Mutations in a minibinder against a Halomarina HTH domain-containing protein

The target is an HTH domain-containing protein from unclassified Halomarina.

Target sequence: MTDSAHSETVELYVRSLTASERQVRLDETLDRLARLEAAGELDDVTVHVWGEGVCLSGPAAETPVGRDIRGTVDEFREWAASSDVDLVGFERREARSMLTDECHENLRLPALALAHRTDGDLAFVAPCADGDGCRSVGDHLDSLEGAGEDPEHSSTTAKVSIRAD

Starting minibinder sequence: SISELEKFLEEFHEAVKKKKLSHLEFFKYLNKFIRLVQKYIKDSEKFYLFISEFNFLHNKLFENPSDGDLKKIIKTMKEMLDLVKKYQ

Predicted complex (target, then binder):
């Protein structure tokens, strides 16, 4: 049931369920998202596990999960192109097949990524960068948390929330 | 300790019975479970196979959650606990 024609949702993308040196940052991000969802600032938050990378070519590229990840990354790249920004943390790497012929080209994924959707459309993807600097997942959450305090600065909120313009 | 894992599984079962967990709440439970198990059986082939299965089931639950998928997660958690006990 939708109470309005407007929805704000977030998809958080993480490398793995296993412990890592970035676990504290992940825990903080999850807590911040939980508070935003509980406060009604976000209508839904989902978490997706990507792994460290996805195979772009070679026999290992043909898994359902790999196709889903590549499709999501393609959507992010289309958003970034239309928004005149660069995605950060997505690095193409040639895989030397001397160890295996399973993967010839790999896309390294960021440790943490976030997609913010308004009415189902991508409004923002982090991390990204433009001429003004890099916007991390945390920076985007800062903006969402700050927008609830003072409505007078739509330009600042619009810049962060609508970098996809 | 192993009793910590058993207590966690009871807490997870209780939480699931009380209400439908949000996707965020569910991820936090799975992440915590994996961290607890990793203390006992790290760097084993069976551990990595379970992690792969958890990642798949977790992603599937977000897309189209079902009672059957939740039962699979719980079953996989119990199997992991049994493996931890075996390595005691």
């Amino acid at each position: 049931m939708t109470d309005s024609a407007h929805s704000e949702t977030v998809e958080l993308y993480v490398r793995s369920l296993t412990a890592s040196e970035r676990q504290v940052r992940l825990d903080e991000t999850l807590d911040r998202l939980a508070r935003l969802e509980a406060a009604g600032e976000l209508d839904d938050v989902t978490v997706h596990v990507w792994g460290e990378g996805v195979c772009l070519s070679g026999p290992a590229a043909e898994t359902p999960v790999g196709r889903d990840i590549r499709g999501t990354v393609d959507e992010f790249r289309e958003w970034a192109a239309s928004s005149d920004v660069d995605l950060v943390g997505f690095e193409r790497r040639e895989a030397r097949s001397m160890l295996t012929d399973e993967c010839h080209e790999n896309l390294r994924l960021p440790a943490l990524a976030l997609a913010h959707r308004t009415d189902g459309d991508l409004a923002f993807v982090a991390p990204c960068a433009d001429g003004d600097g890099c916007r991390s997942v945390g920076d985007h959450l800062d903006s969402l948390e700050g927008a609830g305090e003072d409505p007078e600065h739509s330009s600042t909120t619009a810049k962060v929330s609508i970098r996809a313009d | 300790s192993i009793s910590e894992l058993e207590k966690f599984l009871e807490e997870f079962h209780e939480a699931v019975k009380k209400k439908k967990l949000s996707h965020l709440e569910f991820f936090k439970y799975l992440n915590k479970f994996i961290r607890l198990v990793q203390k006992y059986i790290k760097d084993s082939e069976k551990f990595y196979l379970f992690i792969s299965e958890f990642n798949f089931l977790h992603n599937k639950l977000f897309e189209n959650p079902s009672d059957g998928d939740l039962k699979k997660i719980i079953k996989t958690m119990k199997e992991m606990l049994d493996l931890v006990k075996k390595y005691q």

Every structure described, and every gain, loss or lack of change, is computed rather than measured.

In round 1, the binder mutations L24M/F54Y rank far worse than the starting design, which remains the baseline. Binder L24, on helix 2, sits against target L30, L33 and A34, while F54, on helix 3, grazes target L17. The variant has no reliable placement on the target, and neither mutation can be singled out.

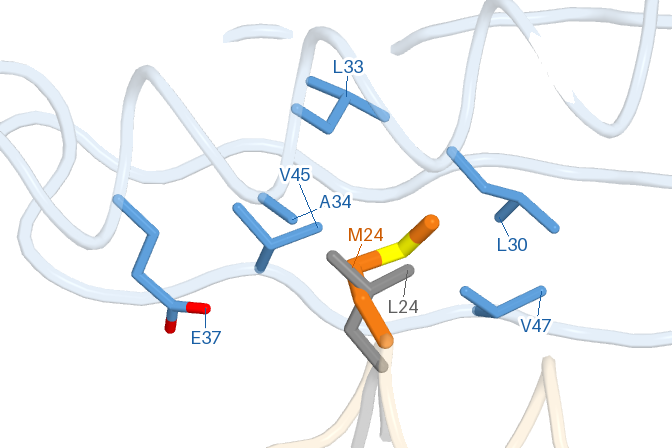
L24M, overlaid on the earlier pose, near target L30, L33, A34 and V45, with the old side chain gray, the new one orange and target residues blue. These views use one predicted model apiece and draw its polar contacts as dashes; the text counts only contacts that most of the models share.

Round 2 tests S44D, which ranks about level with the baseline and is not kept. Neither side chain at this binder loop position makes a lasting target contact.

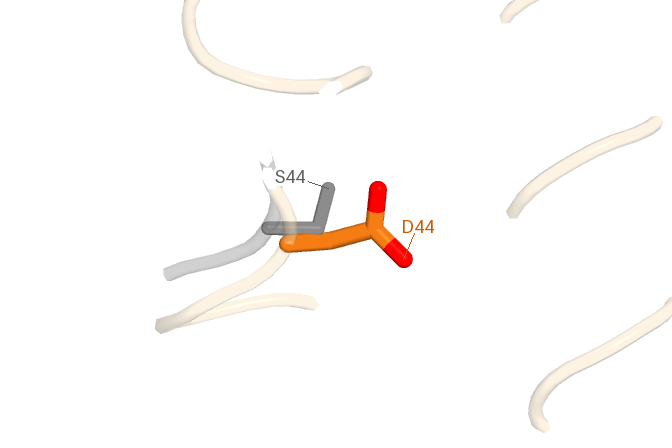
S44D, with no target residue close enough to draw.

In round 3, Q38E ranks better and becomes the baseline. On binder helix 2, the glutamine brushes target T18 and A19, whereas the glutamate has no steady partner. Elsewhere, binder N55 gains a hydrogen bond to target S16 and binder R35 leaves target A19, so the benefit may be indirect.

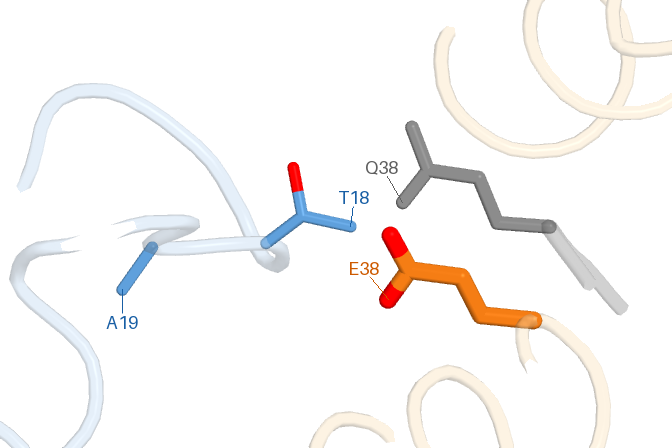
Q38E beside target T18 and A19.

Round 4 combines I34V/N55E/H58N, and the set ranks better and is carried forward. Binder V34 still rests on target L17. On helix 3, E55 keeps the hydrogen bond to the target L17 backbone and adds packing there, but loses the bond to target S16. The smaller N58 gives up packing on target L17 and V49 while still bonding to the target V47 backbone. The share of each mutation is unknown.

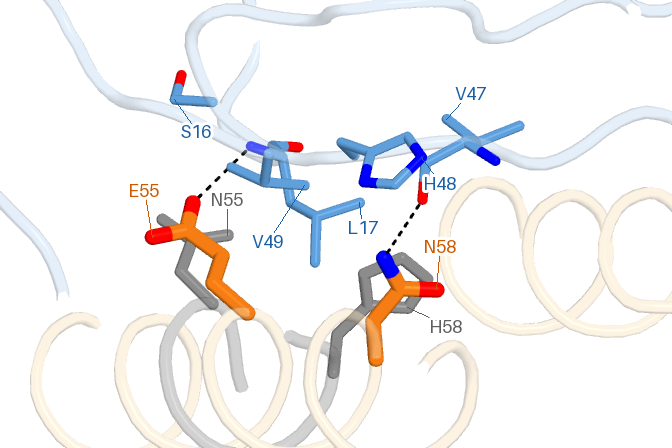
N55E and H58N with target S16, L17, V47 and V49.

F27N/K28E/E55V, in round 5, ranks far worse. In the baseline, binder F27 lies against target L17, L30 and V47, K28 forms a salt bridge with target D31, and E55 bonds to the target L17 backbone. The variant cannot be placed with confidence. Lost hydrophobic bulk, charge repulsion and a missing hydrogen bond could all contribute.

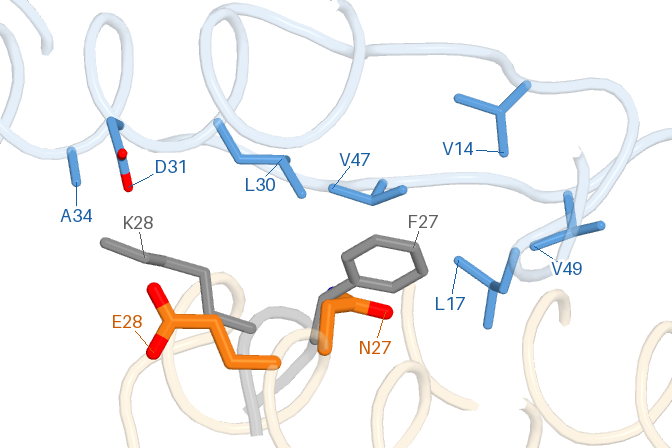
F27N and K28E with target L17, L30, D31 and V47.

Round 6 introduces S22T/K28M, which ranks better and gives the new baseline. Binder T22, in a loop, packs and hydrogen bonds with target E37, which the serine hardly reaches. M28 trades the salt bridge for contact with target A34 while staying on target L30, and binder L24 gains a backbone-to-backbone bond with target V45. Methionine plausibly suits this nonpolar helix face, although its effect cannot be separated from the threonine's.

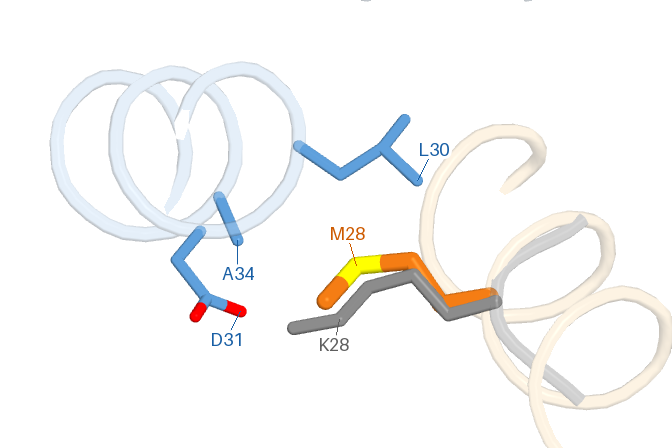
K28M with target L30, D31 and A34.

With N59H, round 7 ranks worse. Binder N59, on helix 3, hydrogen bonds to the backbone of V49 in a target strand, whereas the histidine holds no steady contact. The bond between binder L24 and target V45 also disappears. The compact amide probably fits the strand backbone better than the ring does.

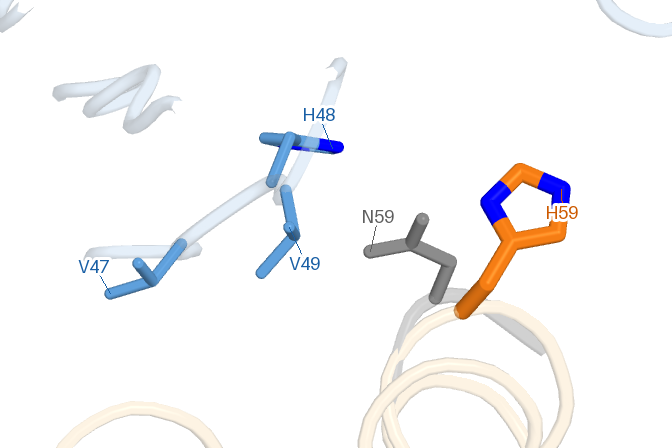
N59H beside target V47, H48 and V49.

Round 8 pairs E38L/N59D and ranks worse. Binder position 38 only skims the target before and after, while D59 loses the bond to the target V49 backbone. Aspartate resembles asparagine in size but lacks its hydrogen bond donor. Together with round 7, this suggests that both shape and donor matter, though E38L may contribute.

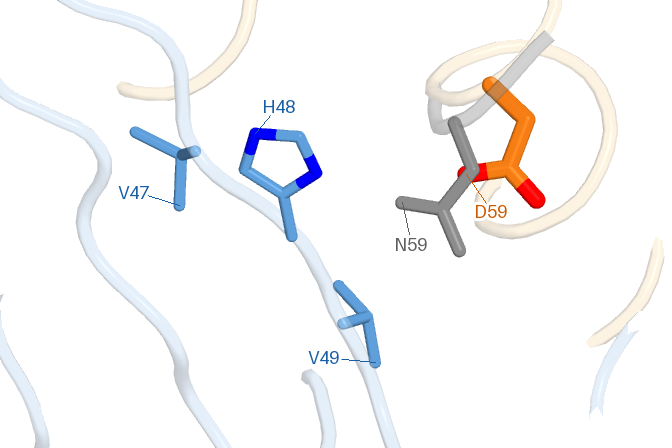
N59D beside target V47, H48 and V49.

In round 9, F27I/R35K ranks far worse. Binder F27 spans target V14, L17, L30 and V47, but isoleucine retains only V47, probably because it lacks the ring's reach. Further along helix 2, K35 forms a salt bridge with target D27 but loses the arginine's hydrogen bonds to target Q23 and the L17 backbone. Either loss could matter.

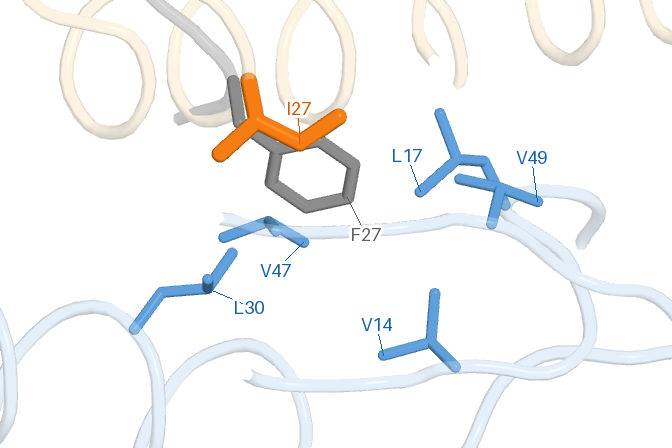
F27I among target V14, L17, L30 and V47.

L30R/E55Q ranks far worse in round 10. The binder's L30, on helix 2, rests on target L17, which the arginine scarcely meets. Q55 still touches target L17 but loses the hydrogen bonds to its backbone and to target S16, along with packing on target V49. A charge beside a hydrophobic residue and a weaker acceptor at position 55 are both plausible costs.

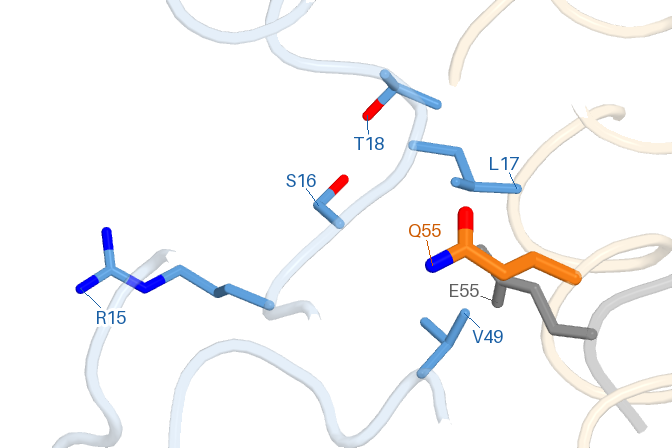
E55Q with target S16, L17 and V49.

Round 11 tests L24V/F27W/F54W, which ranks far worse. In the baseline, binder L24 contacts target L33, A34 and V45, and both phenylalanines touch target L17. No dependable bound arrangement emerges for the variant. Since all the replacements are hydrophobic, size and shape appear to matter as well.

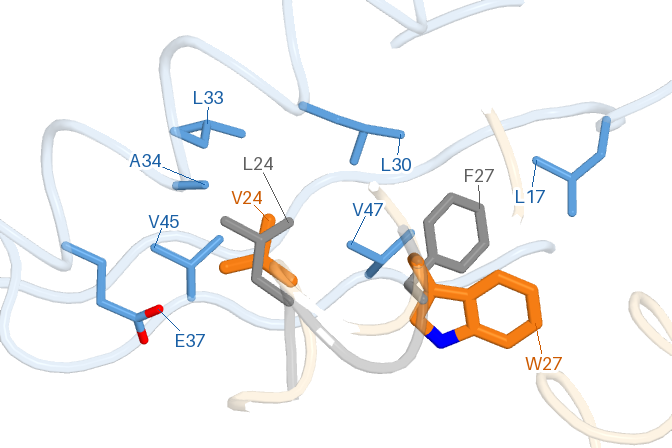
L24V and F27W with target L17, L30, L33, A34, V45 and V47.

For F27G/F62L, in round 12, the ranking is far worse. Glycine removes the ring that covers the target's hydrophobic patch and may weaken binder helix 2, whereas F62, on helix 3, only brushes target T46 and V47. F27G is thus the likelier cause, but there is no trustworthy model of the complex to confirm it.

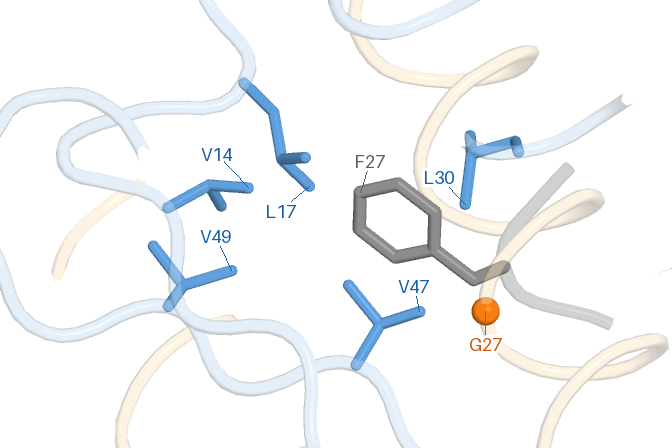
F27G among target V14, L17, L30 and V47.

Round 13 makes F27Q/N31Q/V34M and ranks far worse. Beforehand, binder N31 hydrogen bonds to target Q23 and D27, and V34 lightly touches target L17. The variant's position on the target is uncertain. A polar replacement for F27 probably suits the hydrophobic patch poorly, although the other mutations cannot be excluded.

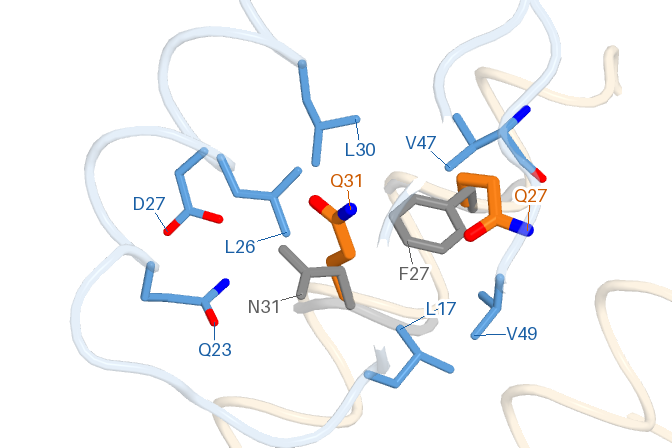
F27Q and N31Q, overlaid on the earlier pose, with target L17, Q23, D27, L30 and V47.

In round 14, N31R leaves the ranking about unchanged and is not adopted. The arginine replaces the asparagine's bonds with a salt bridge to target D27, hydrogen bonds to the target L17 and A19 backbones, and packing on target L26. Nearby binder R35, however, loses its bond to target L17 and its contact with target A19, so gains and losses may cancel.

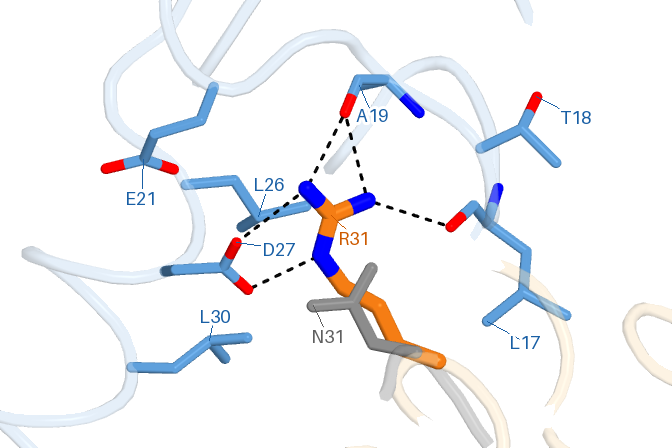
N31R with target L17, A19, L26 and D27.

F54V/E55L/F62S ranks worse in round 15. The smaller binder residues V54 and S62 lose touch with the target. L55 preserves packing on target L17 and V49, but its side chain cannot hydrogen bond to target S16 or the L17 backbone. This is consistent with a need for an acceptor there, without isolating it.

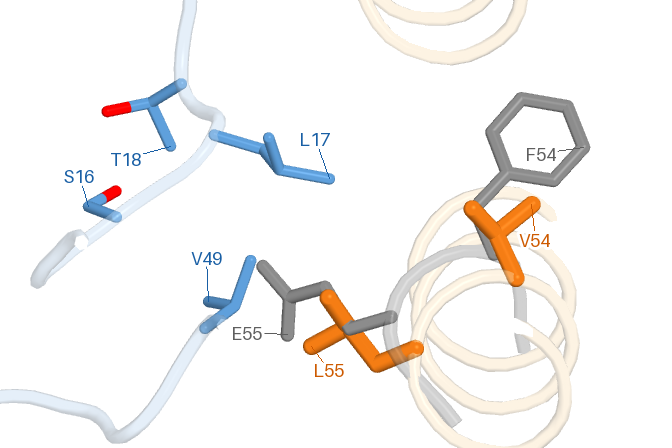
E55L and F54V with target S16, L17, T18 and V49.

Round 16, with F27M/E55Q, ranks far worse. Binder M27 reaches target L17 and V47 but no longer target V14 or L30, and Q55 keeps only its packing on target V49. The drop probably reflects thinner hydrophobic coverage, the loss of the glutamate's hydrogen bonds, or both.

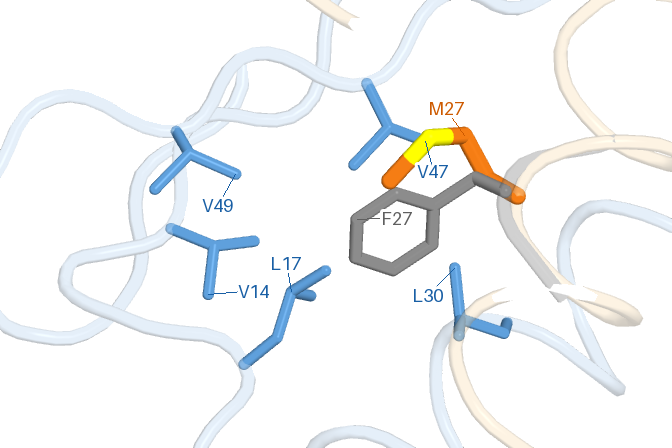
F27M among target V14, L17, L30 and V47.

In round 17, H23R/F62Q ranks better and replaces the baseline from round 6. Binder R23, on helix 2, keeps the histidine's contact with target T46 and adds a salt bridge to target D44. Q62 settles against target T46 and V47, which the phenylalanine only grazes, and hydrogen bonds to the V47 backbone. Both supply polar partners for the same target strand, so either may account for the gain.

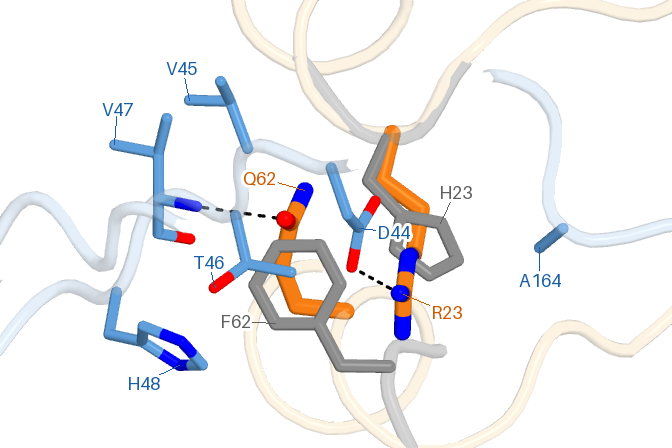
H23R and F62Q with target D44, T46 and V47.

Round 18 tests R23K, which ranks about the same and is not kept. The lysine loses the salt bridge and only skims target D44, V45 and T46. That bridge therefore seems dispensable, and the preceding gain may owe more to Q62 or simply to a positive charge near target D44.

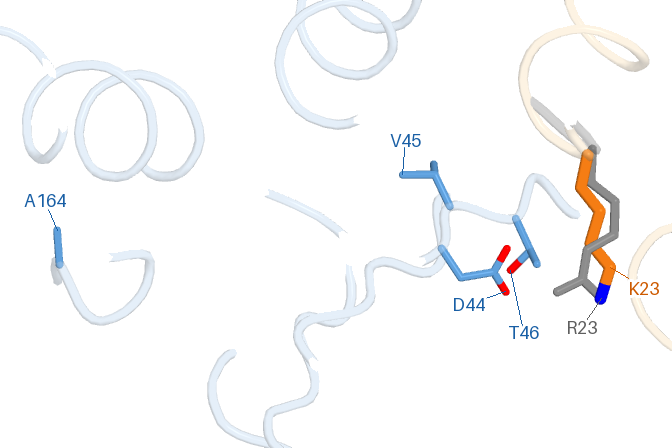
R23K beside target D44, V45 and T46.

The best design is that of round 17, carrying S22T/H23R/K28M/I34V/Q38E/N55E/H58N/F62Q. It ranks far better than the start, and its interface is predicted with confidence.

Final sequence: SISELEKFLEEFHEAVKKKKLTRLEFFMYLNKFVRLVEKYIKDSEKFYLFISEFEFLNNKLQENPSDGDLKKIIKTMKEMLDLVKKYQ

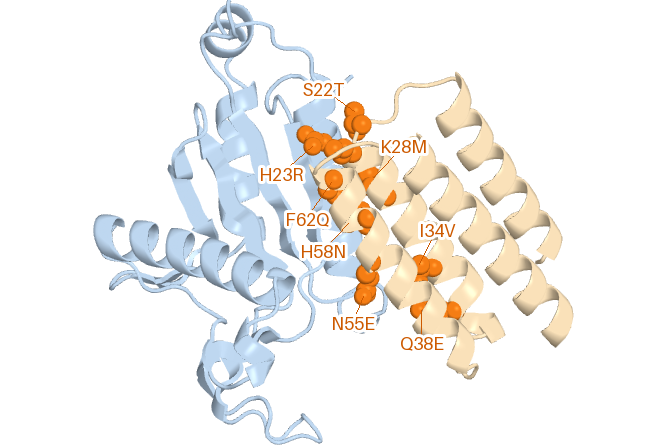
The final complex, with the target pale blue, the binder pale orange and side chains that differ from the start as orange spheres.

Against this target, the predictions favor a hydrophobic center on binder helix 2: phenylalanine at 27 over target V14, L17, L30 and V47, leucine at 24 and methionine at 28 beside target A34, and leucine at 30 on target L17. On helix 3 they favor side chains that hydrogen bond to the target backbone, with E55 reaching target L17, N58 and Q62 reaching target V47, and N59 reaching target V49. Around these, binder T22 pairs with target E37, N31 and R35 pair with target D27, and arginine or lysine serves at 23. The predictions disfavor histidine at 59 and, on evidence from combined mutations only, aspartate at 59, arginine at 30, glutamine or a nonpolar residue at 55, and every tested replacement of L24 or F27.